Tuning a nanobody against a Trichomonas bromodomain

A phenylalanine on a short stretch of helix marks this site, flanked by leucine, proline and tyrosine side chains and an aspartate-rich loop. It belongs to our target, a bromodomain-containing protein from Trichomonas vaginalis, and the binder is a 126-residue nanobody. Every structure and binding outcome here comes from computation, not from measurement.

Target sequence: MTLTKFQVDKCAKLIEKLLAKPICLPFIDLVDPDKDGAPDYLQIIKEPMSLHEVQKKLKNNSYSTIDQFVRDVNLIWSNAKEYNGADTLFSHMAMEAKIWFDGKMKQFSNTPEEEWTRKIQRTTQKLLEVLQHPPAELDPSGKLAHHEGEAPK

Starting nanobody: QVQLQESGGGLVQAGGSLRLSCAASGNISSLNYFGWYRQAPGKERELVASIALGDFTFYADSVKGRFTISRDNAKNTVYLQMNSLKPEDTAVYYCAAVEVKSGFVERPLNGENGYWGQGTQVTVSS

Structure prediction before any mutation:
Amino acid sequence: MTLTKFQVDKCAKLIEKLLAKPICLPFIDLVDPDKDGAPDYLQIIKEPMSLHEVQKKLKNNSYSTIDQFVRDVNLIWSNAKEYNGADTLFSHMAMEAKIWFDGKMKQFSNTPEEEWTRKIQRTTQKLLEVLQHPPAELDPSGKLAHHEGEAPK
Amino acid sequence: QVQLQESGGGLVQAGGSLRLSCAASGNISSLNYFGWYRQAPGKERELVASIALGDFTFYADSVKGRFTISRDNAKNTVYLQMNSLKPEDTAVYYCAAVEVKSGFVERPLNGENGYWGQGTQVTVSS
């Protein structure tokens, strides 16, 4: 099976955001070993990948699961580290992009229902946080404040 | 066609400060990444700090909080402010610059894909 339209749209938006990040400039297109002075690239990197290739595979319905999409994006970062070495500028740029991407994937919603539910949960949590910390003028005795994170709801 | 000239090295006591400068000249309009590297005797050259695409910066763990990289576009100069220096910071410090393009790799910084300065010695006495 393939990803749903909702899933494809969400993944495509993440790739568009990565494409717009200055730290992702080296990773937009596939390495061309002949033009880049890296004739050994394909000997070292067995699965080349780029942001444009992921974008193309999304458009062509080439992913059956979100995990396949994530695996391809992670190849971009690991290839940079493997070929360039861990203590290089490009490896560090890739790691910064990976941190951002992993954070977005932790909040990834597979359906509009999940996205709506997560929005409700976040909004409710913010409301409870505001209620726990009233302005001192409105709570001179301290009776309104309490620790929500320490008690069962 | 690109020349990178380091300055500001020297001898300093532990706990002291130095500011390294890297002046770029020549056909430099396309250079969008600058880095400071160092090489201690008997060790491999290592990245210390870099600045790219405007103000995006990186620091090696060994120098975080002590070193600051900055760029003056009007002077085409990159600086490395080195504070709280330790004897283990003793090394030759090199400025490097590259034009980062999509689909490029970093490993072949030498030669056609990148430029290096001649290096400046930093010696930190205990």

Numbering runs sequentially along each chain rather than following an antibody scheme. Each design mutates the best nanobody so far, which we call the template.

1. The first design changes serine 102 to alanine in CDR3, where the serine hydrogen-bonds to the side chain and backbone of the target's Asp29. Predicted binding moves in neither direction, and the template stays. Alanine gives up those bonds and touches the target's Ile28, so the hydroxyl appears dispensable.

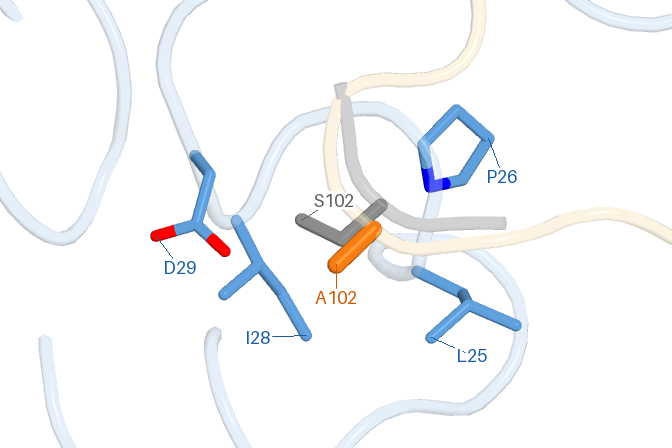
Serine 102 to alanine near the target's Ile28 and Asp29, with the old side chain gray, the new one orange and target residues blue. Each close-up shows one of several predicted models, with close polar atoms joined by dashes; the description keeps to bonds found in a majority of the models.

2. Next comes phenylalanine 104 to methionine, replacing a CDR3 ring that only grazes the target's Pro26, Asp36 and Phe90. Of the two, the variant is the better predicted binder, and it becomes the template. Methionine settles against Phe90, probably because a flexible chain can reach a surface that the rigid ring fits poorly.

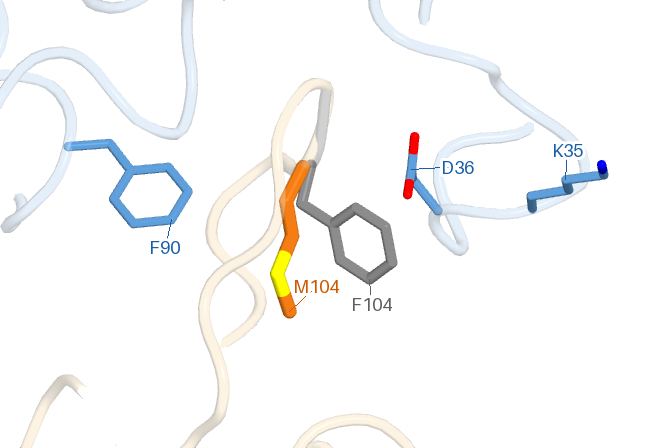
Phenylalanine 104 to methionine, with the target's Lys35, Asp36 and Phe90.

3. In CDR2, phenylalanine 58 to glycine removes a ring lying against the target's Asp87 and His92. The nanobody is expected to bind less tightly, so the template stays. Glycine makes no lasting contact, and the nanobody's Phe56 loses the target's Glu96. New contacts elsewhere with the target's Leu89 and Phe90 apparently cannot compensate.

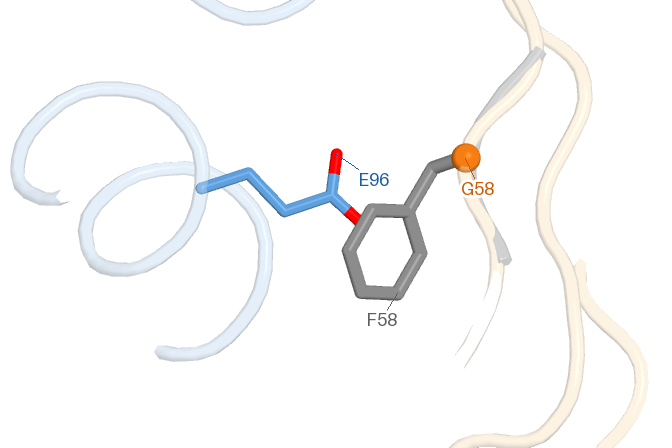
Phenylalanine 58 to glycine, with the old binder laid onto the new pose and the target's Glu96 drawn.

4. Serine 102 to phenylalanine replaces a residue that here hydrogen-bonds to the target's Asp29 and the backbone at Leu25 and Ile28. The modelled interaction is weaker than the template's. The ring merely brushes Leu25, the pose shifts, and the nanobody's Phe56 and Phe58 lose contacts. Since alanine is tolerated, bulk is the likelier problem than the missing hydroxyl.

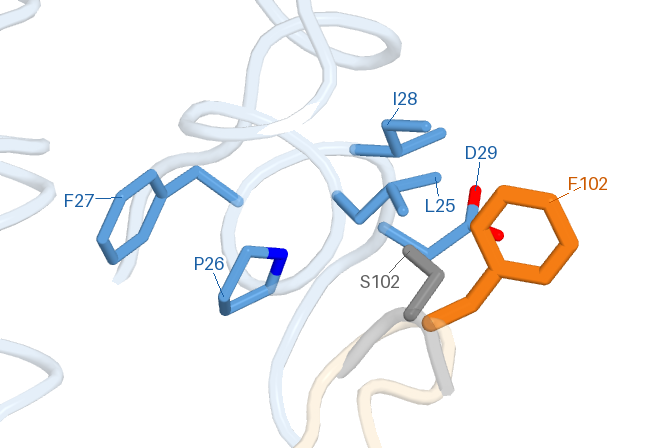
Serine 102 to phenylalanine beside target residues Leu25 through Asp29.

5. This design pairs tyrosine 33 to leucine in CDR1 with valine 105 to glycine in CDR3. The tyrosine touches the target's Met93 and hydrogen-bonds to its Pro22 backbone, while the valine nestles among its Val31, Tyr41 and Tyr83. The predicted effect is negative, and neither mutation is kept. Leucine meets the target's Leu89 instead, and glycine makes only glancing contacts. Either change could be responsible.

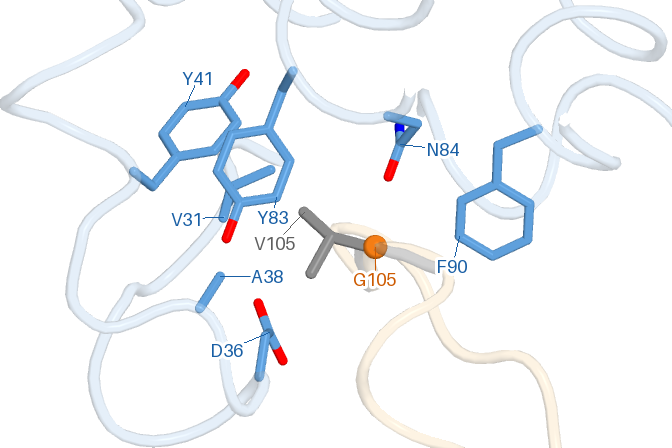
Valine 105 to glycine among the target's Val31, Tyr41, Tyr83 and their neighbors.

6. Valine 100 to phenylalanine enlarges a CDR3 residue that sits against the target's Leu25, Pro26 and Phe90. Predicted binding goes down, and the template stands. The variant cannot be placed on the target with confidence, so its contacts are unknown. The ring may simply be too large for the space.

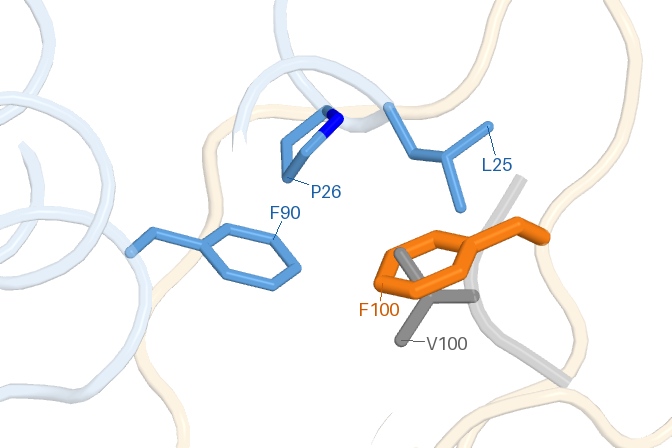
Valine 100 to phenylalanine, with the target's Leu25, Pro26 and Phe90.

7. Leucine 53 to proline alters a CDR2 residue that, in this template, only skims the target's Pro22. The prediction prefers the variant, which becomes the template. Proline rests against both Pro22 and Leu25 of the target, and the nanobody's Ala52 gains contact with Leu89. The compact ring plausibly fits this nonpolar patch while steadying the loop.

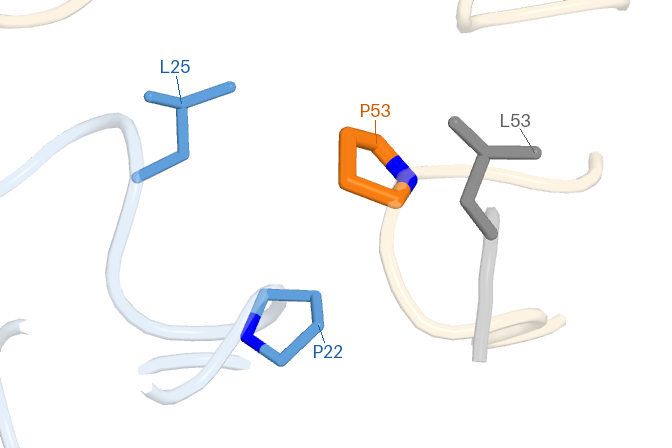
Leucine 53 to proline beside the target's Pro22 and Leu25.

8. Valine 100 to isoleucine adds one carbon to a side chain touching the target's Phe90. The nanobody is expected to bind about as tightly as before, so the template is unchanged. Isoleucine keeps that contact, though the nanobody's Arg107 loses hydrogen bonds and its Leu109 leaves Phe90. There seems to be room for modest growth here.

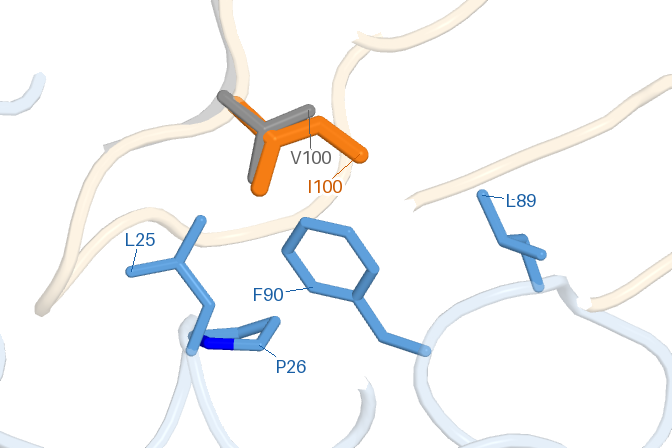
Valine 100 to isoleucine, with the target's Leu25, Pro26, Leu89 and Phe90.

9. Now valine 100 to isoleucine is combined with serine 102 to alanine, at residues contacting the target's Phe90 and Asp29 respectively. The predicted interaction is stronger, and both mutations enter the template. Isoleucine spans the target's Leu25 and Phe90, alanine touches its Ile28 and Asp29, and the nanobody's Glu106 gains a hydrogen bond to Thr88. Each mutation was about neutral alone, alanine on an earlier template, so they may help the loop settle together.

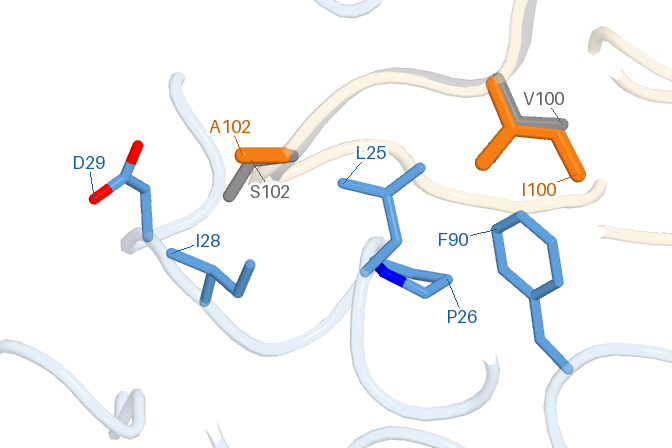
Valine 100 to isoleucine and serine 102 to alanine, with the target's Leu25, Ile28, Asp29 and Phe90.

10. Leucine 109 to methionine changes another CDR3 residue leaning on the target's Phe90. The computed effect on binding is negative, and leucine stays. Methionine finds no stable contact, and the nanobody's Val105 loses the target's Ala38. Leucine's branched shape probably suits this approach to the ring better.

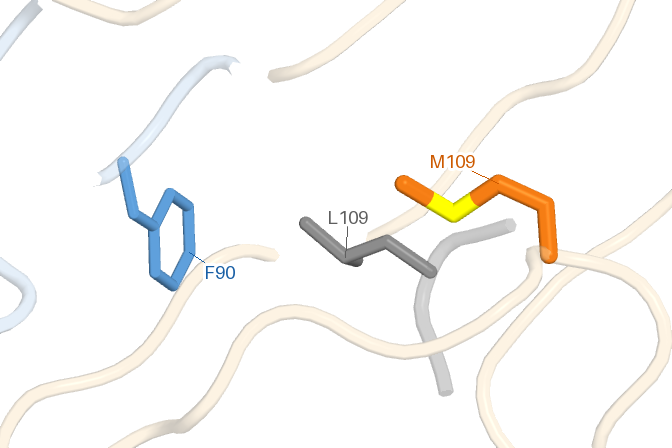
Leucine 109 to methionine near the target's Phe90.

11. Glycine 54 to arginine puts a long, charged side chain at a CDR2 position that hardly reaches the target's Pro22. Predicted binding falls sharply, and the template stays. Arginine does no more than graze Pro22, while the nanobody's Ala52, Val105 and Leu109 lose contacts. Local contacts do not explain so large a drop; perhaps the loop needs glycine's backbone freedom.

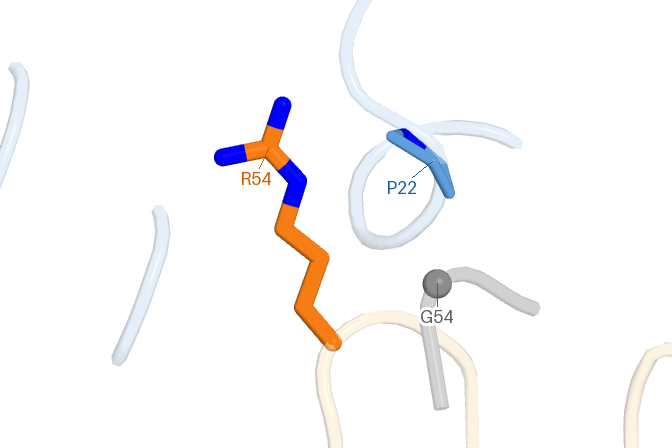
Glycine 54 to arginine near the target's Pro22.

12. Glutamate 106 to serine shortens a well-connected CDR3 residue. Its backbone hydrogen-bonds to the target's Asn84, and its side chain to Thr88 and the backbone of Leu89 and Phe90. Of the two, the template is by far the better predicted binder. Serine touches only the target's Tyr83, and the pose shifts. Glutamate likely anchors the loop by offering its carboxylate to backbone NH groups at the start of a helix, beyond serine's reach.

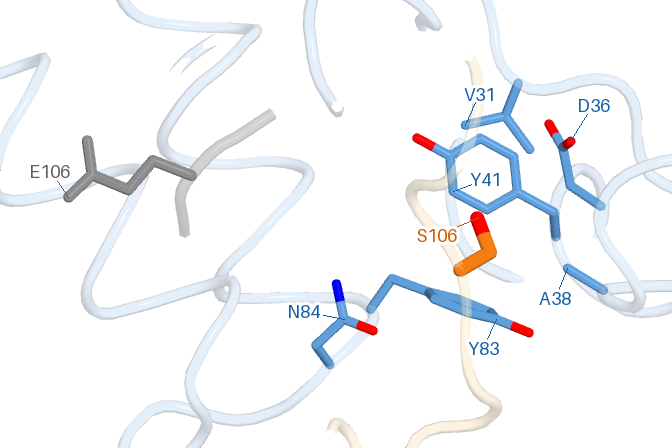
Glutamate 106 to serine, with the old binder laid onto the new pose and the target's Tyr83 and Asn84 among the residues drawn.

13. Valine 105 to lysine brings a charge into the pocket formed by the target's Val31, Ala38, Tyr41 and Tyr83. The nanobody is expected to bind far less tightly, and valine stays. Lysine ends up against the target's Asp36 in a shifted pose, suggesting that the largely nonpolar pocket does not welcome a long, charged chain.

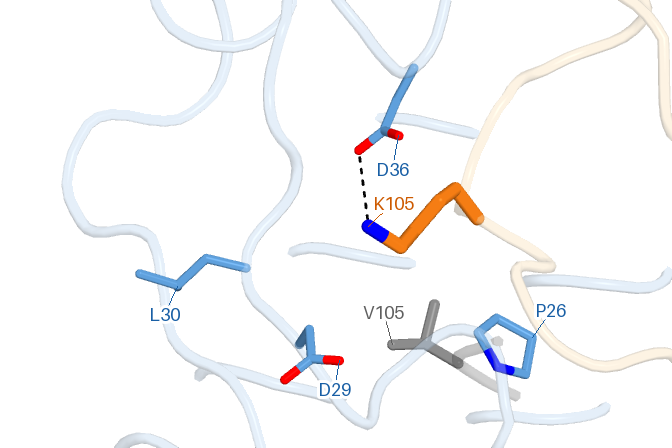
Valine 105 to lysine, with the old binder laid onto the new pose and the target's Pro26, Asp29, Leu30 and Asp36.

14. Phenylalanine 58 to glycine returns on the current template, where the ring covers the target's Asp87, Thr88, Leu89 and His92. The modelled interaction is again weaker, and the ring stays. Glycine holds none of these contacts. An unfavorable approach between the nanobody's Asp61 and the target's Asp87 disappears, but that seems too little to repay the lost surface.

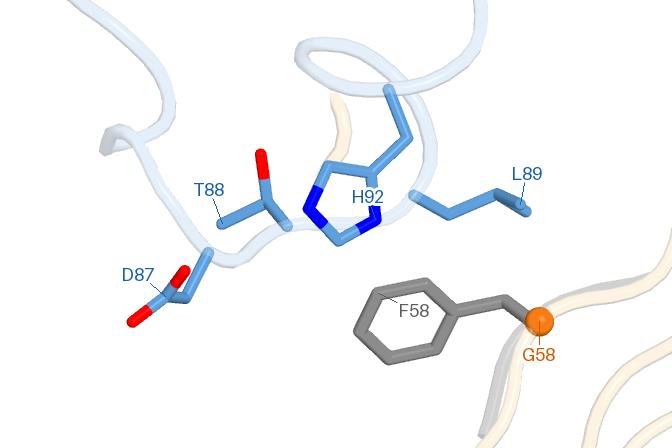
Phenylalanine 58 to glycine, with the target's Asp87, Thr88, Leu89 and His92.

15. Valine 105 to glycine, this time alone, strips the side chain that sits among the target's Val31, Ala38, Tyr41 and Tyr83. The predicted effect is strongly negative, so the template holds. Glycine only brushes nearby residues, and several CDR2 contacts go too. Together with the lysine result, this suggests the pocket needs a compact hydrophobic filling.

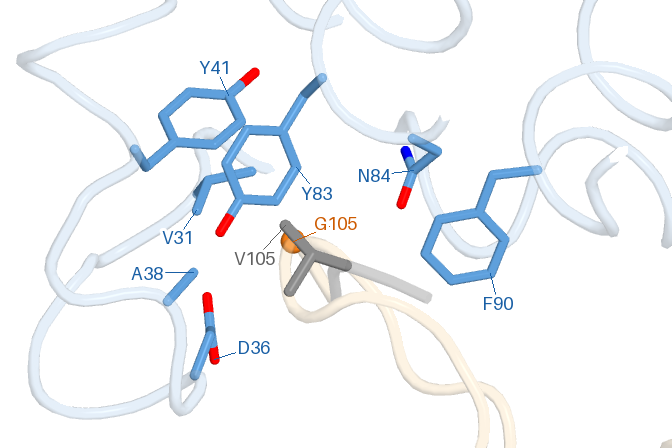
Valine 105 to glycine, with the target's Val31, Ala38, Tyr41, Tyr83 and nearby residues.

16. Valine 98 to glycine trims a CDR3 residue with no consistent target contact. Predicted binding goes up, and the variant becomes the template. Glycine makes no contact either, but the nanobody's Ala52 reaches the target's Met93, and its Met104 and Arg107 gain hydrogen bonds to the backbone of Pro26 and Gly37, although Glu106 loses Thr88. The benefit is presumably indirect, perhaps from letting CDR3 relax.

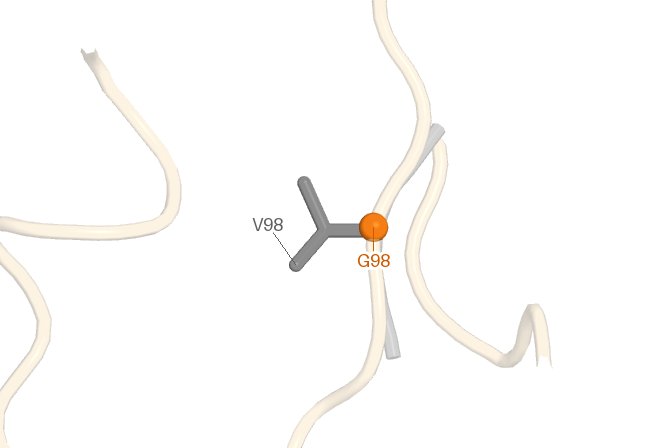
Valine 98 to glycine, with no target residue close enough to draw.

That design is the best overall, with a confidently modelled interface and far better predicted binding than the start. It carries leucine 53 to proline, valine 98 to glycine, valine 100 to isoleucine, serine 102 to alanine and phenylalanine 104 to methionine.

Final nanobody: QVQLQESGGGLVQAGGSLRLSCAASGNISSLNYFGWYRQAPGKERELVASIAPGDFTFYADSVKGRFTISRDNAKNTVYLQMNSLKPEDTAVYYCAAGEIKAGMVERPLNGENGYWGQGTQVTVSS

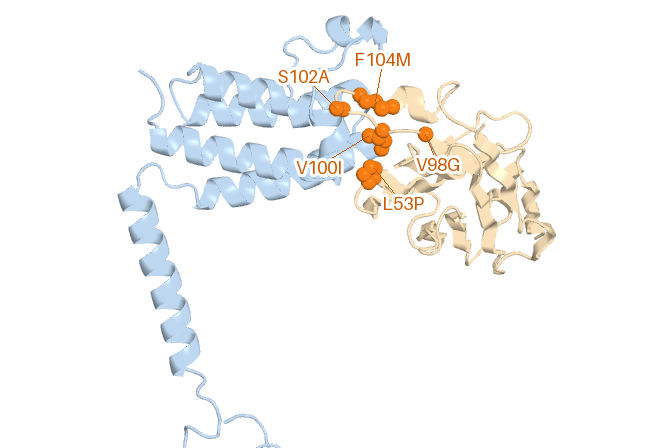
The final complex, with the target pale blue, the nanobody pale orange and side chains that differ from the start as orange spheres.

So what does this target want? Above all, the predictions favor two CDR3 anchors: a compact hydrophobic residue at 105 for the pocket lined by the target's Tyr41 and Tyr83, and glutamate at 106 to bond with the target's backbone at Leu89 and Phe90. Around Phe90 they favor aliphatic side chains, namely the nanobody's Ile100, Met104 and Leu109, with a small residue at 102 and glycine at 98. Arg107, never mutated, adds a salt bridge to the target's Asp40.

In CDR2, the predictions favor proline at 53 against the target's Pro22, glycine at 54, and a ring at 58, which joins the nanobody's Phe56 over the target's Leu89 and His92. They disfavor phenylalanine at 100, 102 or 104, methionine at 109, arginine at 54, lysine at 105, and cutting back the side chains at 58, 105 or 106.